Interviewer: The binder covers a surface of helices, strands and loops on the Miro domain of Schizosaccharomyces pombe mitochondrial Rho GTPase 1.

The target is: MKEVRVVICGDQGVGKSSLISALIQEDNVTSIPKVFPIISIPSNPDSNDDVSLVLVDTQSDSNEREYLAAEIKKANVICLVYSDNYSYERVSIFWLPYFRSLGVNVPIVLCENKSEDLDNYQGLHTIEHEMIPLINEFKEIEACILCSALEKINVNELFYMCRACVIY

The starting 88-residue minibinder is: MSKLEEIEKLIKEANKKLKEKAEKGEKDFEKVIKEAIKKAKEVSKDGMIEVGASPPPKFDKDGKPIFPGSPPDKNIPRLYLIIRPKKQ

A model of the two together, with the target as the first chain:
Amino acid sequence: MKEVRVVICGDQGVGKSSLISALIQEDNVTSIPKVFPIISIPSNPDSNDDVSLVLVDTQSDSNEREYLAAEIKKANVICLVYSDNYSYERVSIFWLPYFRSLGVNVPIVLCENKSEDLDNYQGLHTIEHEMIPLINEFKEIEACILCSALEKINVNELFYMCRACVIY
Amino acid sequence: MSKLEEIEKLIKEANKKLKEKAEKGEKDFEKVIKEAIKKAKEVSKDGMIEVGASPPPKFDKDGKPIFPGSPPDKNIPRLYLIIRPKKQ
Repeated sequence: MKEVRVVICGDQGVGKSSLISALIQEDNVTSIPKVFPIISIPSNPDSNDDVSLVLVDTQSDSNEREYLAAEIKKANVICLVYSDNYSYERVSIFWLPYFRSLGVNVPIVLCENKSEDLDNYQGLHTIEHEMIPLINEFKEIEACILCSALEKINVNELFYMCRACVIY
Repeated sequence: MSKLEEIEKLIKEANKKLKEKAEKGEKDFEKVIKEAIKKAKEVSKDGMIEVGASPPPKFDKDGKPIFPGSPPDKNIPRLYLIIRPKKQ
């Protein structure tokens, strides 16, 4: 395997592009594109593997459904993002059934992206009432993590986990 | 105290120690990380909660990140929670 292809999915406005920006851009950026082009990140030269990370940003607009499906079918792992009660509900009601309807059963890493400007590690409600029930219901979900693109909390860890779910 | 609350407390305490070591100019973080992960495993045993440690970020000559990279506190590792399927 020469690359891990991560397709970042989720409802419009959950922060997919913001998470990518937080990963690849050192400084706070005033401009984040609506959809990033495909990004290739090389492997660490100090590591024993040469597996690169390919990030595929997506747009969940109904006009882009055919492109979205094509990219999902190419995924080695899906990074599924939600950020609020509405997009949380969509994980089980829409996203998981949608992946299954496409015949896709790759690992899913589930992420809640905090969109508020708060340093908040209080995740007990999210973990107990949102993440644990979902991971118990859907075997495709192999990891759940709480992130903040705004505060740059757990962003590297999210994508490290996406890579790890494929390689190990 | 629930298992999750206990693990969150362990992470907060360990991350505070890591920050204090960095402020003193110390760079031996491994002992703090190993102890925190060991204690979290004891609390969680067959549970769904894991503790990971992020490495310090690395950047190439052009300033582009080399995976894995960590943002903005470049010299300090950080402990974090991952929820995984129950083992075995």

How do they meet?

Designer: All structures and binding outcomes here are computed, not measured. The binder's first helix lies against target Leu124, Ile127 and Glu128, and its second strand pairs with the target backbone at Cys144. A long binder loop reaches across to target Asn44 and Tyr160.

Interviewer: In the first trial, does P72E help or hurt?

Designer: It is predicted to help, and this design becomes the incumbent, the best so far. Neither proline nor glutamate at this binder loop position keeps a steady hold on the target. Binder Ser54 gains packing against target Tyr160, but the contacts offer no direct explanation.

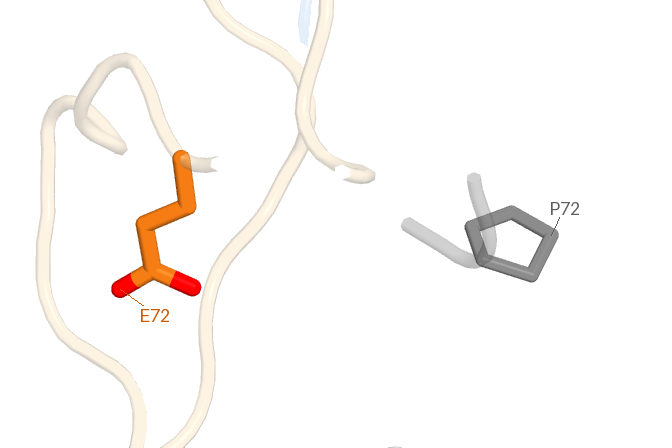
P72E, with the old binder laid onto the new pose, the old side chain gray and the new orange; target residues, blue in close-ups, are too distant to appear. These views use one predicted model apiece and draw its polar contacts as dashes; only those that persist from model to model count as bonds in the text.

Interviewer: Is S54A harmful or helpful?

Designer: Helpful, by prediction, so the swap stays. The binder's loop serine hydrogen-bonds to target Glu157 and rests against it and Tyr160; alanine keeps just the Tyr160 contact. I infer that a small nonpolar group suits this spot beside the aromatic ring, and the hydrogen bond is dispensable.

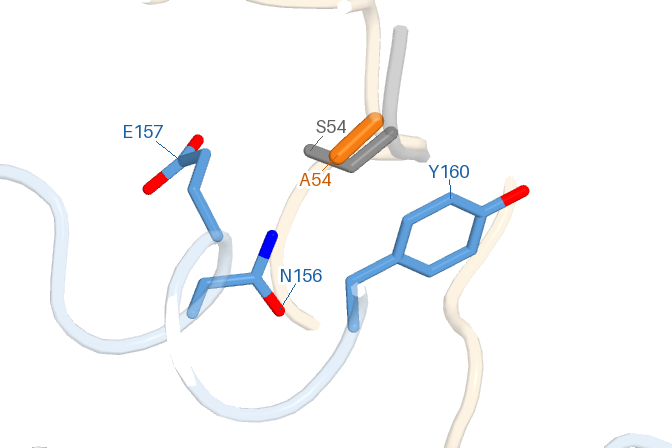
S54A beside target Asn156, Glu157 and Tyr160.

Interviewer: Briefly: F67V and binding?

Designer: It greatly impairs predicted binding. From the binder loop, Phe67 nestles among target Leu23, Ile41, Leu53, Phe159, Tyr160 and Arg163, with a backbone hydrogen bond to Pro42. Valine touches only target Asn44, and is probably too small for that largely hydrophobic pocket.

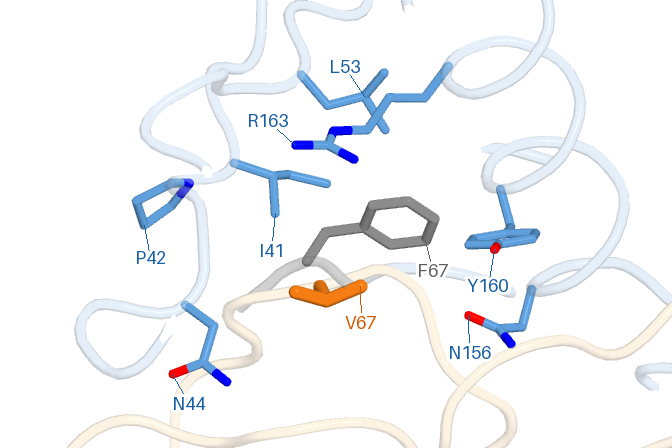
F67V with target residues including Ile41, Asn44, Leu53 and Tyr160.

Interviewer: Tighter or looser binding after A54G+P65Y+R78Q?

Designer: Much looser, as modelled, and the binder shifts. All are loop swaps. Gly54 trades packing on target Tyr160 for a backbone hydrogen bond to Glu157. Tyr65 loses proline's contacts with target Ile24 and Ile41, while Gln78 grazes target Leu118 and Ile153 instead of Glu157. This trial alone cannot apportion blame.

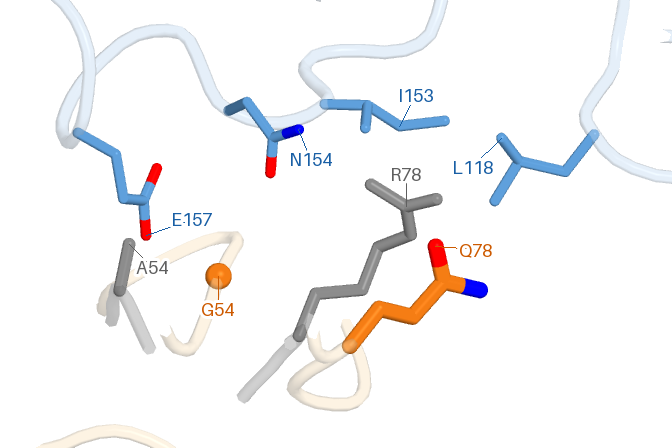
A54G and R78Q, old binder overlaid on the new pose, with target Leu118, Ile153, Asn154 and Glu157.

Interviewer: Does P68Q strengthen binding to the target?

Designer: No, predicted binding stays about the same, so the incumbent stands. In the binder loop, Pro68 leans on target Tyr160 and Arg163, and its backbone hydrogen-bonds to Asn44. Glutamine gives up the packing but still bonds to Asn44, which may be enough.

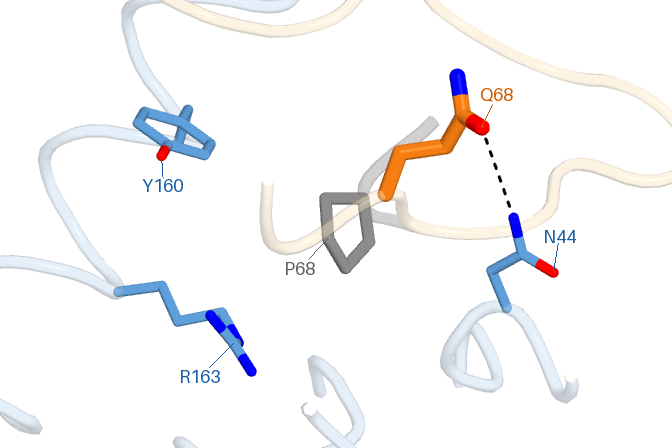
P68Q near target Asn44, Tyr160 and Arg163.

Interviewer: Tell me whether A54G alone gains or loses affinity.

Designer: It loses a great deal of predicted affinity. The binder shifts, Gly54 only brushes target Glu157, and binder positions 54 and 55 both come away from target Tyr160. Alanine's methyl group probably supplies packing and restrains the loop. This swap could by itself explain the earlier triple's setback.

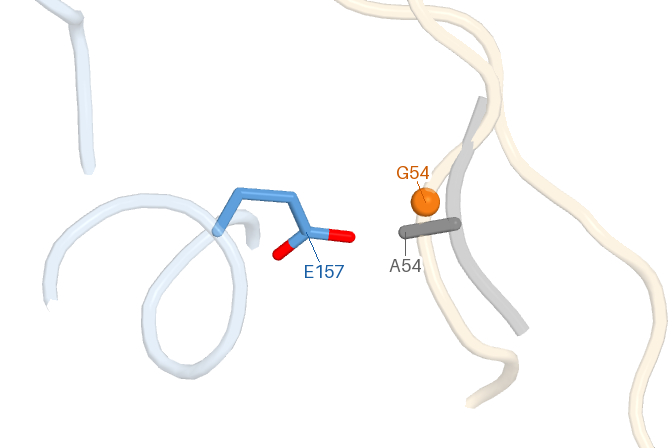
A54G, old binder overlaid on the new pose, with target Glu157.

Interviewer: Does G63W help or hurt?

Designer: Neither, in the prediction, and it is not kept. The binder's loop glycine skims target Ile24 and Glu26, whereas tryptophan lies against Glu26. Salt bridges appear elsewhere, but binder Phe67 loses target Ile41. Added contact need not mean better binding.

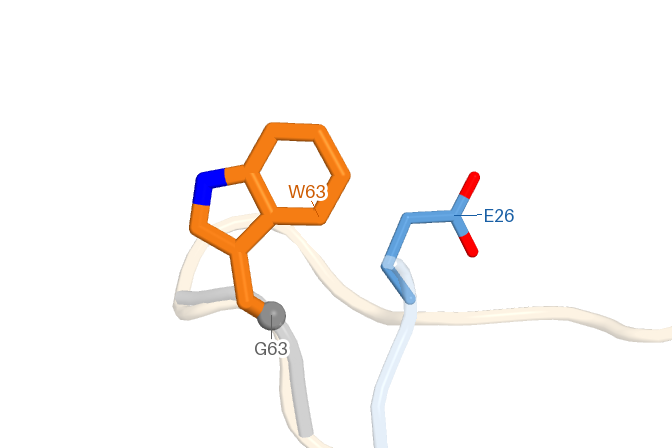
G63W beside target Glu26.

Interviewer: Is R78Q alone harmful or helpful?

Designer: Harmful, the prediction suggests. Both side chains at this binder loop position make only glancing contact with target Glu157. Removing a positive charge near that acid may matter, as may the lost salt bridge between binder Lys58 and target Asp46.

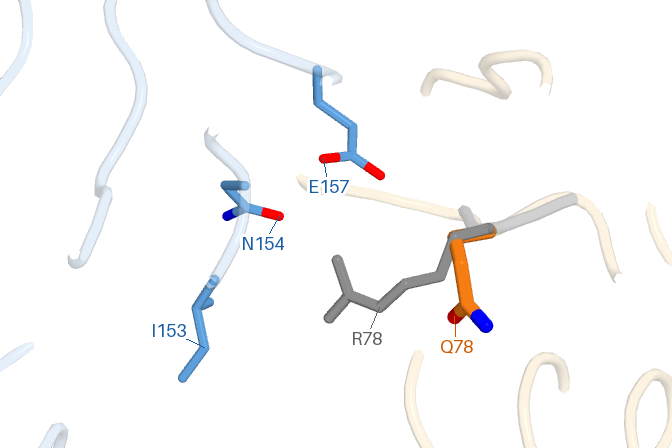
R78Q near target Ile153, Asn154 and Glu157.

Interviewer: Briefly: S70H and binding?

Designer: It impairs modelled binding. The binder's loop serine hardly reaches target Asn44 and Asp46, while histidine presses against both. Binder Pro68 loses its backbone hydrogen bond to Asn44, so the ring may disturb how the neighbouring loop sits.

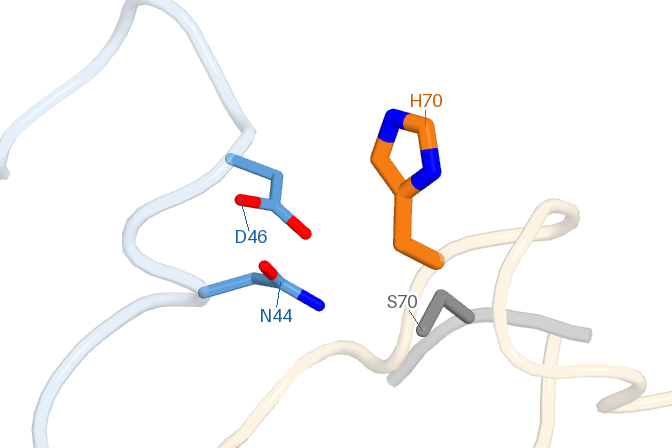
S70H beside target Asn44 and Asp46.

Interviewer: Tighter or looser after S70L?

Designer: Neither, really, as computed, so serine stays. Leucine contacts target Asn44, Asp46 and Ser47 for no net benefit. Since it is also larger than serine, histidine's penalty probably reflects shape or polarity more than bulk alone.

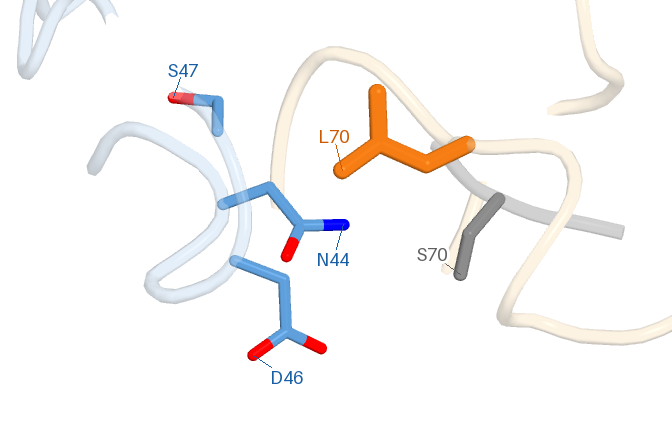
S70L beside target Asn44, Asp46 and Ser47.

Interviewer: Does K3E+E8Y+M48Q strengthen binding?

Designer: Yes, it strengthens predicted binding, and all three swaps join the incumbent. In the binder's first helix, Tyr8 settles against target Leu124, which glutamate scarcely reaches, while position 3 has no lasting contact either way. In a loop, Gln48 exchanges methionine's packing on target Ile132 for a hydrogen bond to Asn136. An aromatic ring against leucine and a pairing of amides both make chemical sense, but neither effect is isolated.

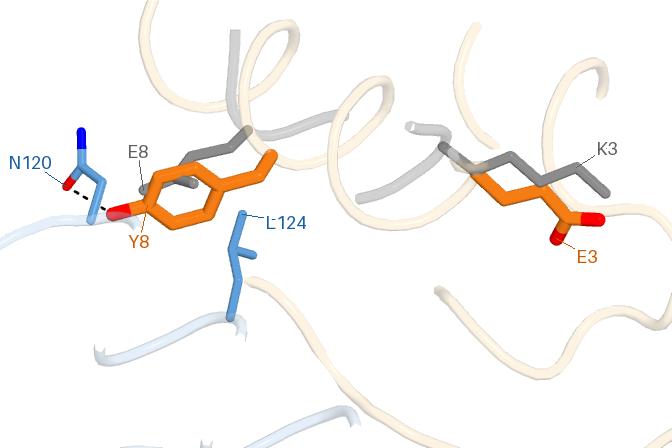
E8Y and K3E with target Asn120 and Leu124.

Interviewer: Tell me whether the F67T variant gains or loses affinity.

Designer: It is predicted to lose heavily. Threonine leaves the pocket that binder Phe67 fills and merely grazes target Asn156. A small polar side chain seems a poor substitute for a buried ring.

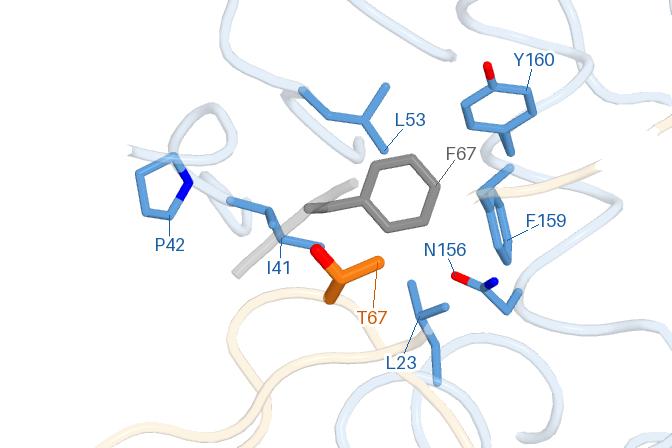
F67T with target residues including Leu23, Ile41, Leu53 and Phe159.

Interviewer: Does P55L+P65V+F67V help or hurt?

Designer: It hurts predicted binding badly. Along the binder loop, Leu55 keeps the backbone hydrogen bond to target Asn156 but loses Tyr160, and Val65 retains target Ile24 and Ile41. Val67 reaches the pocket this time, yet misses target Leu23, Phe159 and Tyr160. F67V is the likely culprit given its solo trial, though the others may contribute.

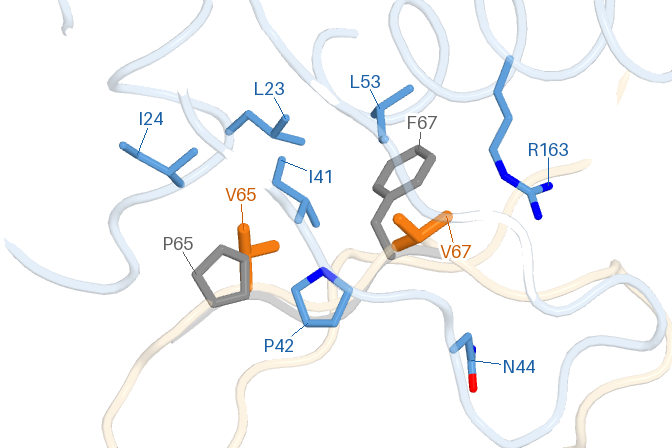
F67V and P65V with target residues including Ile24, Ile41, Pro42 and Leu53.

Interviewer: Is Y8H+F67L+P85V harmful or helpful?

Designer: Very harmful, by prediction, and the binder docks differently. Its helix position 8 moves from target Leu124 to Ala164 and Cys165. In the loops, position 85 moves from target Ile135 and Glu142 to Leu118 and Ile153, and Leu67 has no stable partner. With the whole interface rearranged, no single swap can be blamed.

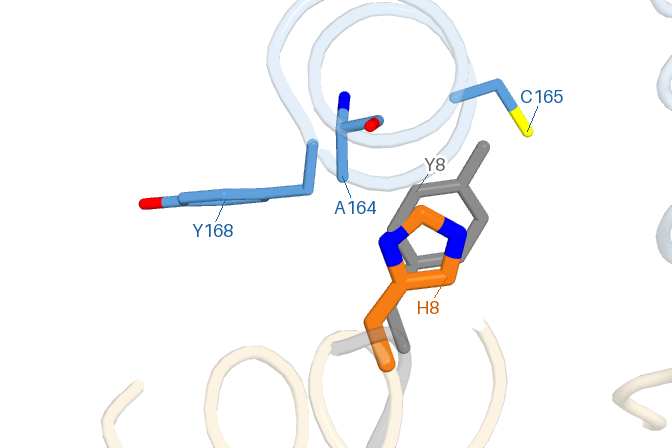
Y8H, old binder overlaid on the new pose, with target Ala164, Cys165 and Tyr168.

Interviewer: Briefly: R84P and binding?

Designer: It severely impairs computed binding. Arg84, in the binder's second strand, touches target Ala143 and holds Glu142 through a salt bridge and a hydrogen bond to its backbone. With proline, the binder takes another pose, bonding to target Asn154 instead. Proline lacks both the charge and a backbone NH, so it may also disrupt the strand.

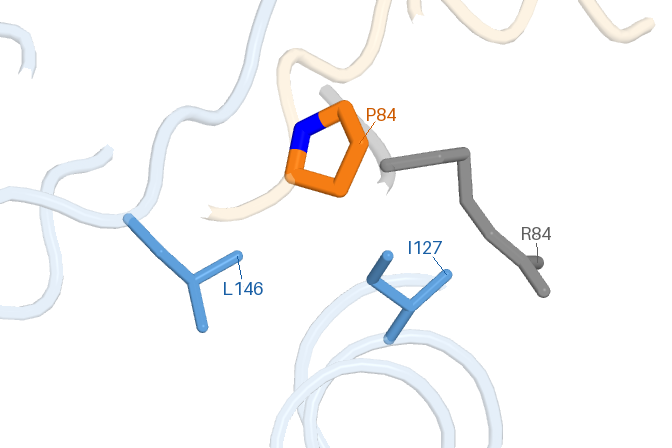
R84P, old binder overlaid on the new pose, with target Ile127 and Leu146.

Interviewer: Tighter or looser after P68E?

Designer: Looser, as modelled. Glutamate loses proline's contacts with target Asn44 and Tyr160, the pose shifts, and binder Tyr8 leaves target Leu124. Glutamine is tolerated here in an earlier incumbent, so I suspect the negative charge more than the missing proline.

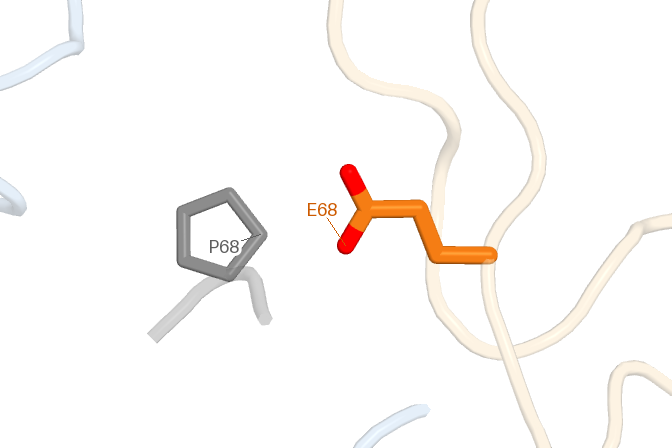
P68E, old binder overlaid on the new pose, with no target residue near enough to draw.

Interviewer: Does I82V strengthen binding?

Designer: No, expected binding stays about the same, and isoleucine remains. Both side chains reach target Met161 from the binder's second strand, so the extra carbon appears unnecessary.

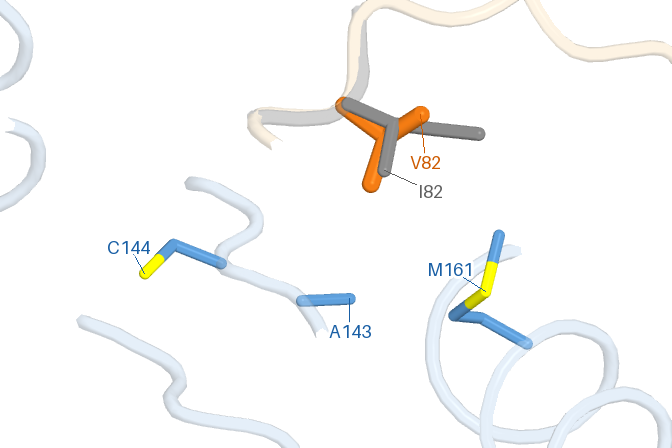
I82V near target Ala143, Cys144 and Met161.

Interviewer: Which design is best overall?

Designer: The incumbent carrying K3E+E8Y+M48Q+S54A+P72E. It is predicted to bind far better than the start, with a confidently modelled interface.

Its sequence is: MSELEEIYKLIKEANKKLKEKAEKGEKDFEKVIKEAIKKAKEVSKDGQIEVGAAPPPKFDKDGKPIFPGSPEDKNIPRLYLIIRPKKQ

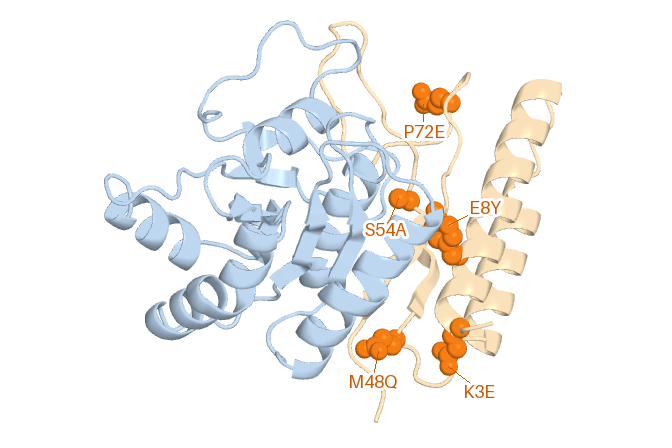
The final complex, target pale blue and binder pale orange, with side chains that differ from the start as orange spheres.

Interviewer: What does this target want from a binder?

Designer: The predictions favor phenylalanine at binder position 67 to fill the hydrophobic pocket, alanine at 54 against target Tyr160, and arginine at 78. They also favor an intact second strand, with binder Ile83 paired to target Cys144 and binder Arg84 holding target Glu142. Binder Tyr8 and Gln48 are supported only as a group with Glu3, while Glu72 helps without steady contact.

The swaps to avoid in the binder are valine or threonine at 67, glycine at 54 and proline at 84, and less severely glutamate at 68, histidine at 70 and glutamine at 78. Extra bulk at 63 or 70 brings no predicted gain, so the priority is keeping the pocket filled and the loop and strand seated.